# Fitting an antibody to ribosomal protein L44e

The surface this antibody covers on 50S ribosomal protein L44e, from Nitrospinota, runs from a short helix across a nonpolar patch of proline and isoleucine to a cysteine-bearing turn and a pair of arginines.

Target sequence: MLEIQCTQCKAFIARYRGSGELVWLYLDRVIKPASLAKLKSVPSKTDLPILICHECGRRLGTPAVREGGRLAYRMSKGSFKRKGVVKAMATRPHTSWK

Starting antibody Fv: VH: DVQLQESGPGLVKPSQSLSLTCSVTGYSIKKIREANWIRQFPGNKLEWMGYISNVDFRFYNPSLKNRVSITRDTSKNQFFLKLNSVTAEDTARYYCTRLEDDLWYWGQGTLVTVSA VL: DIVMTQSQKFMSTSVGDRVSITCKASQNVDDFLAWYQQKPGQSPKLLIYSASNRFTGVPDRFTGSGSGTDFTLTINNMKSEDLADYFCQQYNVAPYTFGAGTKLELK

Antibody residues are marked HC for heavy chain or LC for light chain, and unmarked residues belong to the target. Numbering is sequential along each chain. Every structure and binding outcome here is computed, with none measured in the lab. Each mutant is built on and compared with the current lead, initially the starting antibody.

## The arginine pair, the helix and the turn

LC D30 forms a salt bridge with R58, and LC N92 makes a backbone-to-backbone hydrogen bond with R59. Could D to R at LC position 30, with N to W at LC position 92, weaken the interaction?

Result: Yes, it is predicted to weaken. LC R30 bonds to the K77 backbone instead, while LC W92 keeps its backbone bond and lies against R58, R59 and S76. Replacing an acid with a positive charge near R58 may cost more than the added packing returns.

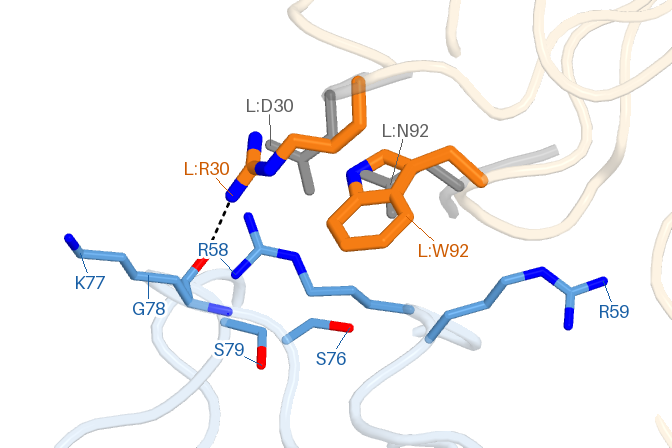
LC D to R at position 30 and N to W at position 92, with old side chains gray, new ones orange and target residues, including R58, R59, S76 and K77, blue. Each close-up shows one of several predicted models, with close polar atoms joined by dashes; the description keeps to bonds found in a majority of the models.

HC F57 rests on I52 and H54, and LC V93 on Q8 and R58. Should we expect F to L at HC position 57, with V to L at LC position 93, to boost binding?

Result: No, expect a steep decline. The complex cannot be modelled reliably. Both edits preserve nonpolar character, which suggests that shape matters at one or both sites.

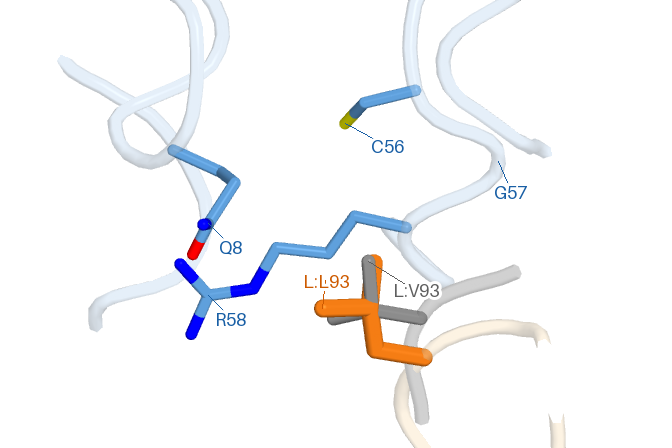
LC V to L at position 93, beside target Q8 and R58.

HC R33 hydrogen-bonds to the backbones of K45 and L48 and lies along P49, I50 and P63. LC Y91 only grazes R59. Which way does affinity move with R to S at HC position 33 and Y to S at LC position 91?

Result: Sharply downward, in the prediction. No dependable binding arrangement emerges. Serine is probably too short to replace the arginine's contacts, though the lost tyrosine may also matter.

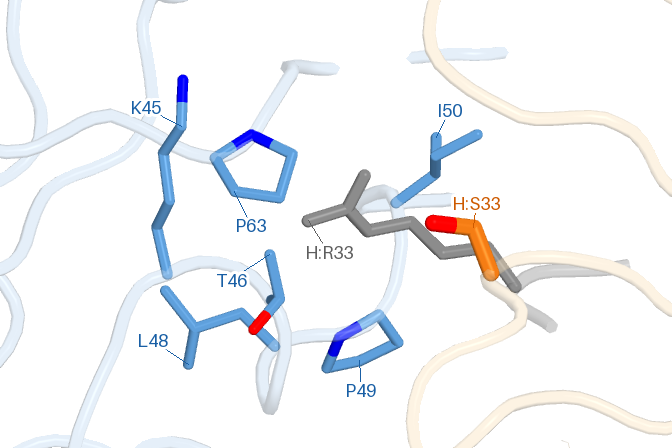
HC R to S at position 33, near target K45, L48, I50 and P63.

HC F59 covers the turn at E55, C56 and G57, while LC Y91 skims R59. Could F to V at HC position 59, with Y to F at LC position 91, weaken the interaction?

Result: Yes, a large loss is predicted. The antibody's placement becomes uncertain. A small, branched valine plausibly cannot cover the turn as a flat ring does.

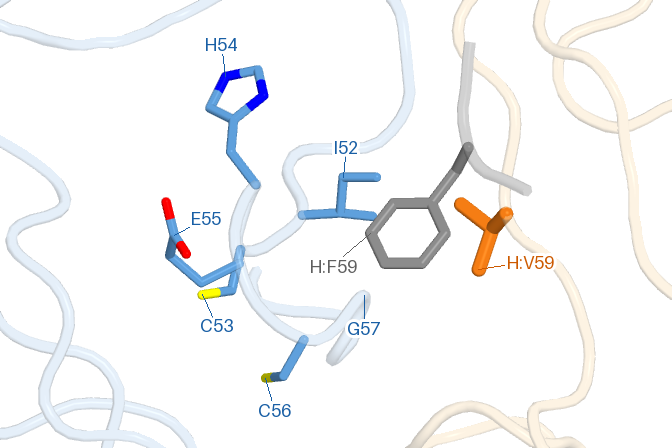
HC F to V at position 59, by target E55, C56 and G57.

## Around target R58 and R59

HC L99 brushes R59, and LC V93 contacts Q8 and R58. Should we expect a boost from L to I at HC position 99 and V to K at LC position 93?

Result: No, expect a decline. HC I99 still only brushes R59, LC K93 adds C56 to the valine's contacts, and LC Y91 gains a backbone hydrogen bond to R59. These contacts do not explain the loss.

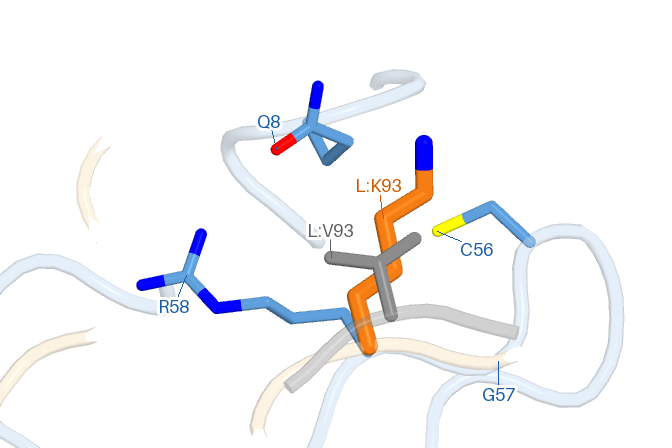
LC V to K at position 93, with target Q8, C56 and R58.

HC E34 forms a salt bridge with R59, and LC F32 leans on the same arginine. Where does affinity go with E to Q at HC position 34 and F to Y at LC position 32?

Result: Upward, by prediction, and both edits enter the current lead. HC Q34 settles against I50, and LC Y32 stays on R59. That arginine loses its hydrogen bond with LC Y96 but pairs with HC D102. The new charge partner may suit it better, although neither edit can be credited alone.

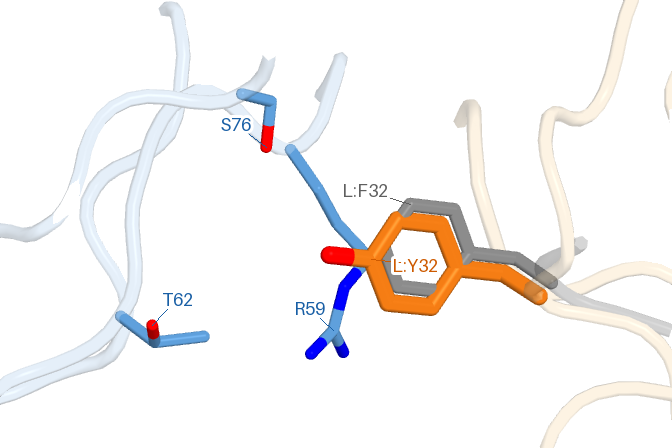
LC F to Y at position 32, near target R59, T62 and S76.

## The second HC binding loop and the LC contacts

HC S53 has no stable target contact, while HC F57 sits on I52 and H54. Could S to D at HC position 53, with F to Y at HC position 57, weaken the interaction?

Result: Unlikely; predicted binding stays similar, and neither edit is kept. HC D53 grazes P49. HC Y57 stays on H54 and bonds to its backbone, but leaves I52. Contacts also lapse between HC R33 and P49, HC F59 and E55, and LC V93 and Q8. Gains and losses may cancel.

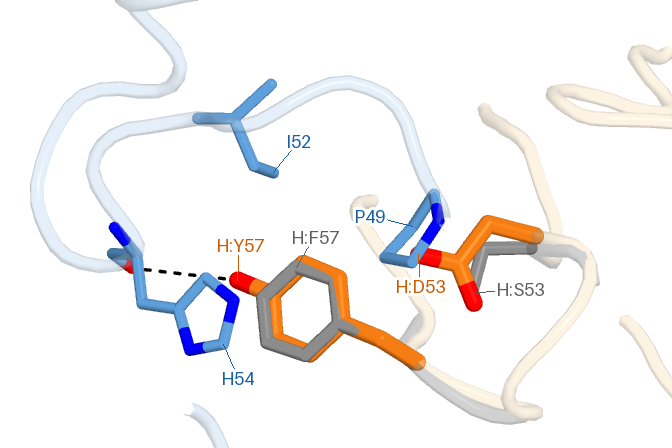
HC S to D at position 53 and F to Y at position 57, with target P49, I52 and H54.

HC F57 meets I52 and H54, and LC Y91 is at the fringe of R59. Should we expect F to I at HC position 57, with Y to D at LC position 91, to boost binding?

Result: No, expect a decline. LC D91 gains a salt bridge to R59, and both it and HC D101 make backbone hydrogen bonds to that arginine. However, HC I57 has no lasting contact, and LC V93 leaves Q8. The lost packing seems to outweigh the new charge pair.

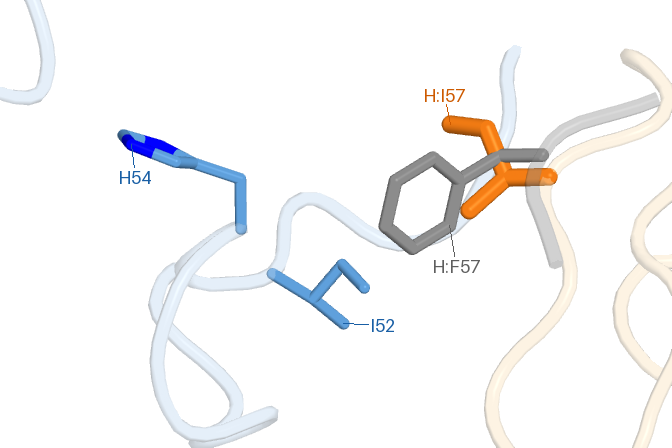
HC F to I at position 57, beside target I52 and H54.

HC N54 bonds to the L48 backbone and touches P49, while HC F59 spans E55 to G57. Which way does affinity move with N to L at HC position 54 and F to Y at HC position 59?

Result: Far downward, as computed. HC L54 touches D47, L48 and P49 without the hydrogen bond. HC Y59 bonds to the C56 backbone but leaves E55, and LC V93 loses Q8. Depriving the L48 backbone of a polar partner is one likely cost.

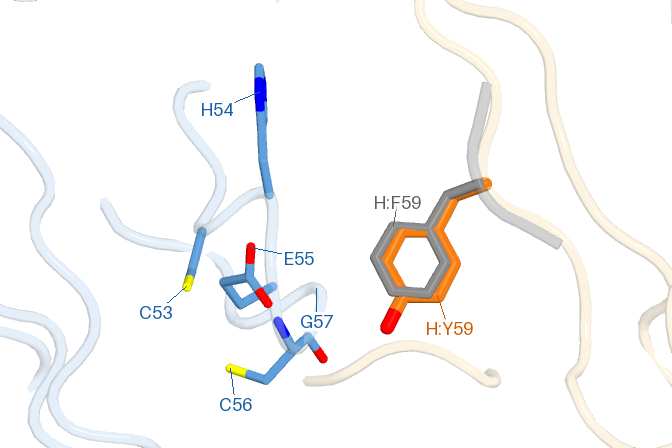
HC F to Y at position 59, along target C53 to G57.

HC R33 holds the K45 and L48 backbones, and HC V55 rests on P49. Could R to F at HC position 33, with V to S at HC position 55, weaken the interaction?

Result: Yes, it is expected to weaken greatly. No trustworthy complex is found. Phenylalanine cannot supply arginine's hydrogen bonds and serine offers proline less nonpolar surface, so both may contribute.

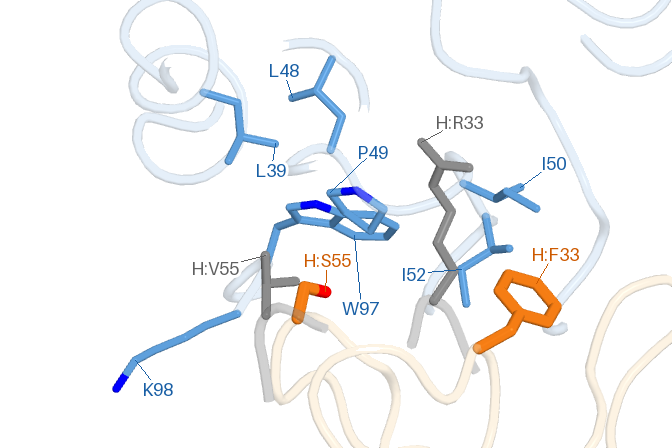
HC R to F at position 33 and V to S at position 55, near target L48, P49 and I50.

HC F59 lies over E55 to G57, and LC N28 just reaches R58. Should we expect a boost from F to Y at HC position 59 and N to S at LC position 28?

Result: No, expect weaker binding. HC Y59 bonds to the C56 and G57 backbones but gives up E55. LC S28 makes no regular contact, and LC V93 loses Q8. Both mutants with this tyrosine fall behind, hinting that its hydroxyl fits poorly despite the extra bonds.

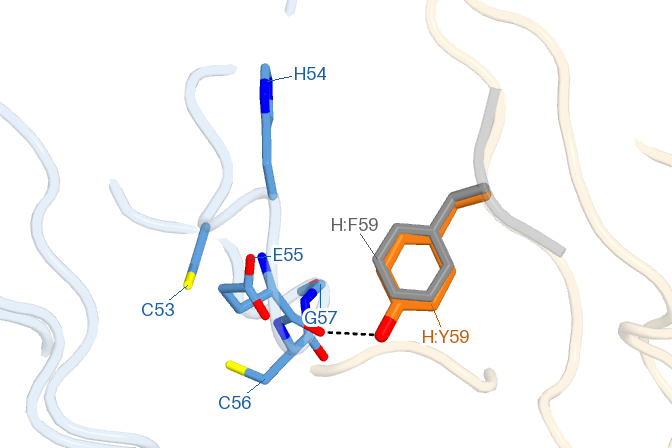
HC F to Y at position 59, by target E55, C56 and G57.

HC F59 covers the turn, and LC Y32 lies against R59. Where does affinity go with F to N at HC position 59 and Y to E at LC position 32?

Result: Predicted affinity drops steeply. The bound structure is too uncertain to read. Removing both rings probably sacrifices packing that an acid near R59 cannot replace.

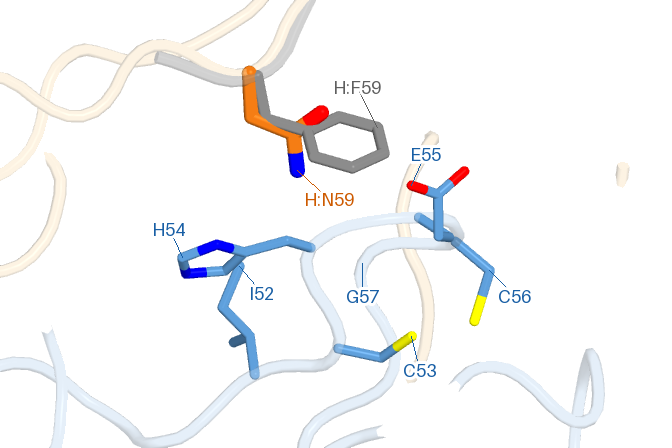
HC F to N at position 59, overlaid on the earlier design's pose beside target I52 to G57.

HC F57 contacts I52 and H54, while LC N92 touches R58 and pairs with the R59 backbone. Could F to Y at HC position 57, with N to E at LC position 92, weaken the interaction?

Result: Yes, a severe loss is predicted. The antibody cannot be placed with confidence. Since HC Y57 is tolerated in an earlier mutant, suspicion falls on LC E92, even with arginines nearby.

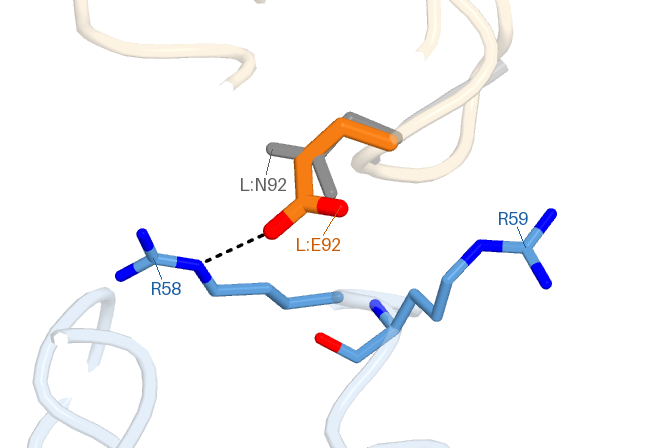
LC N to E at position 92, beside target R58 and R59.

## The LC loops and the rim of the nonpolar patch

LC Y32 presses on R59, which LC Y91 hardly reaches. Should we expect Y to D at LC position 32, with Y to R at LC position 91, to boost binding?

Result: No, expect a large decline. LC D32 only skims R58 and R59, LC R91 remains marginal, and HC R33 loses P49. Lost ring packing and a positive charge near R59 are both plausible causes.

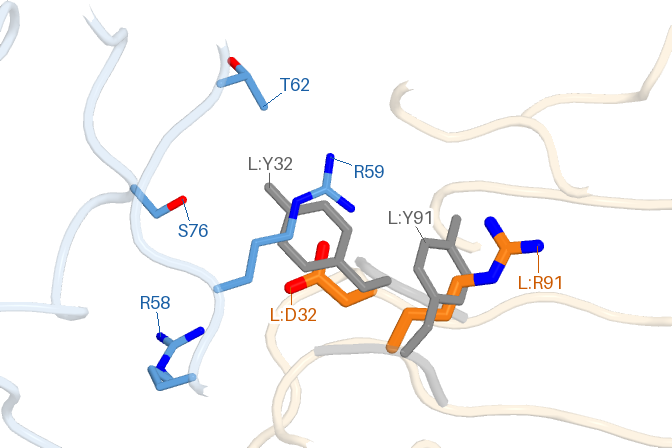
LC Y to D at position 32 and Y to R at position 91, near target R58 and R59.

HC S53 lacks a steady partner, and LC V93 touches Q8 and R58. Which way does affinity move with S to D at HC position 53 and V to K at LC position 93?

Result: Upward, as modelled, and both edits join the current lead. HC D53 brushes P49, and LC K93 lies along Q8, C56 and R58. HC R33 loses P49, and HC F59 loses E55. Lysine's longer chain may help, but it also appears in an earlier losing mutant. Its value seems to depend on the surrounding edits in a way the contacts do not explain.

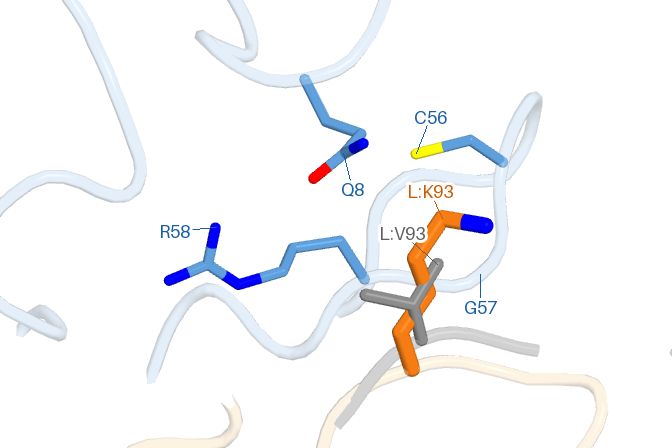
LC V to K at position 93, among target Q8, C56, G57 and R58.

LC Y32 rests on R59, and LC N92 pairs with its backbone. Could Y to Q at LC position 32, with N to W at LC position 92, weaken the interaction?

Result: Yes, weaker binding is predicted. LC Q32 hydrogen-bonds to R59, and LC W92 keeps the backbone bond while touching Q8 and R58. HC L99 reaches I50, and HC D101 engages R59 and T62. These additions may not repay the lost ring, or tryptophan may be too bulky.

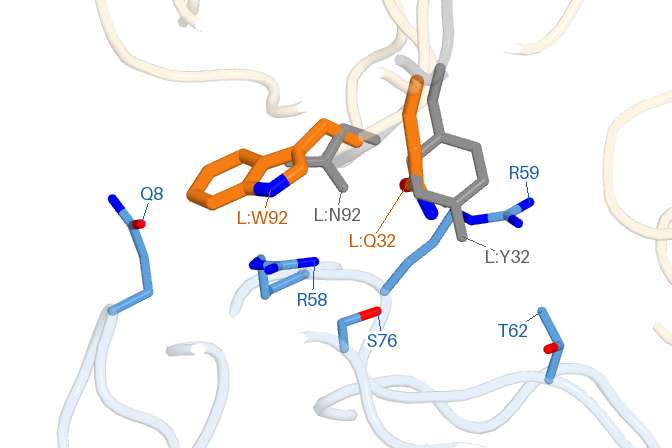
LC Y to Q at position 32 and N to W at position 92, with target Q8, R58 and R59.

HC R33 bonds to the K45 and L48 backbones and touches I50 and P63. LC A94 sits against G57, sharing a backbone hydrogen bond. Should we expect a boost from R to P at HC position 33 and A to I at LC position 94?

Result: No, expect a major decline. LC I94 keeps the alanine's contacts, but HC P33 merely grazes I50. HC F59 shifts from the turn to I52, HC D53 settles on P49, and HC N54 bonds to the T46 backbone. Losing the arginine's hold is the likeliest cause.

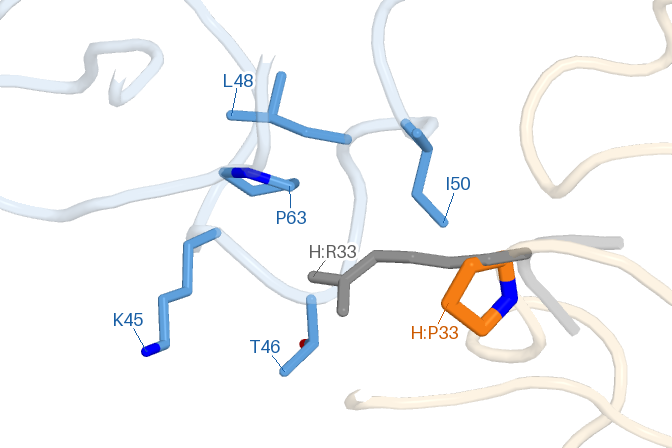
HC R to P at position 33, near target K45, L48, I50 and P63.

HC Y51 leans on I52, and LC N92 bonds to the R59 backbone. Where does affinity go with Y to R at HC position 51 and N to Q at LC position 92?

Result: Steeply downward, by prediction. No convincing bound structure results. A charge may suit nonpolar I52 poorly, and the longer LC Q92 may also fit badly.

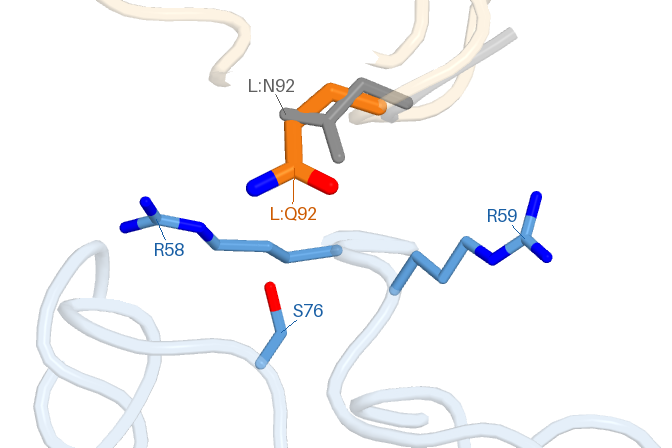
LC N to Q at position 92, by target R58, R59 and S76.

## The whole interface

The best design carries E to Q at HC position 34, S to D at HC position 53, F to Y at LC position 32 and V to K at LC position 93. Its predicted binding is far better than that of the starting antibody.

Final sequence: VH: DVQLQESGPGLVKPSQSLSLTCSVTGYSIKKIRQANWIRQFPGNKLEWMGYIDNVDFRFYNPSLKNRVSITRDTSKNQFFLKLNSVTAEDTARYYCTRLEDDLWYWGQGTLVTVSA VL: DIVMTQSQKFMSTSVGDRVSITCKASQNVDDYLAWYQQKPGQSPKLLIYSASNRFTGVPDRFTGSGSGTDFTLTINNMKSEDLADYFCQQYNKAPYTFGAGTKLELK

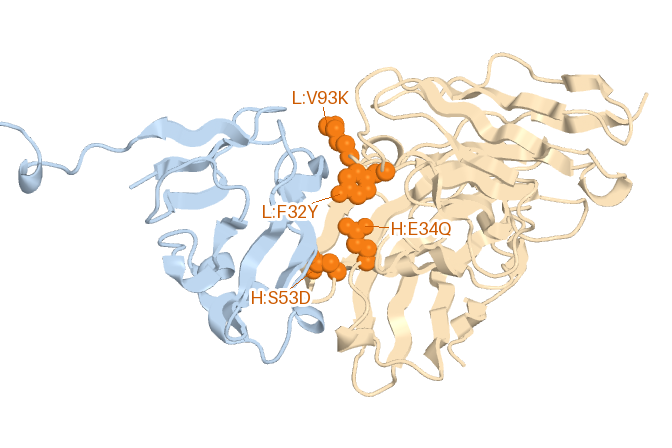
The final complex, with the target pale blue, the antibody pale orange and side chains that differ from the start as orange spheres.

Because the edits come in pairs, preferences at single positions are inferences. Near the target's helix, the predictions favor side chains that hydrogen-bond to exposed backbone, namely HC R33 and HC N54. Across I52, H54 and the turn, they favor aromatic rings: HC Y51, F or Y at HC position 57, and HC F59.

Around the arginines, they favor LC D30 paired with R58, and HC D102 paired with R59 while LC Y32 lies against it and neutral HC Q34 meets I50. Compact LC N92 holds the R59 backbone, and LC K93 is favored in combination with HC D53.

The predictions argue against replacing HC R33, trading the contact rings for nonaromatic side chains, or enlarging LC N92. Every mutant that adds an LC acid near the arginines also falls behind. This surface appears to reward well-placed rings and backbone hydrogen bonds more than extra contacts or opposite charge alone.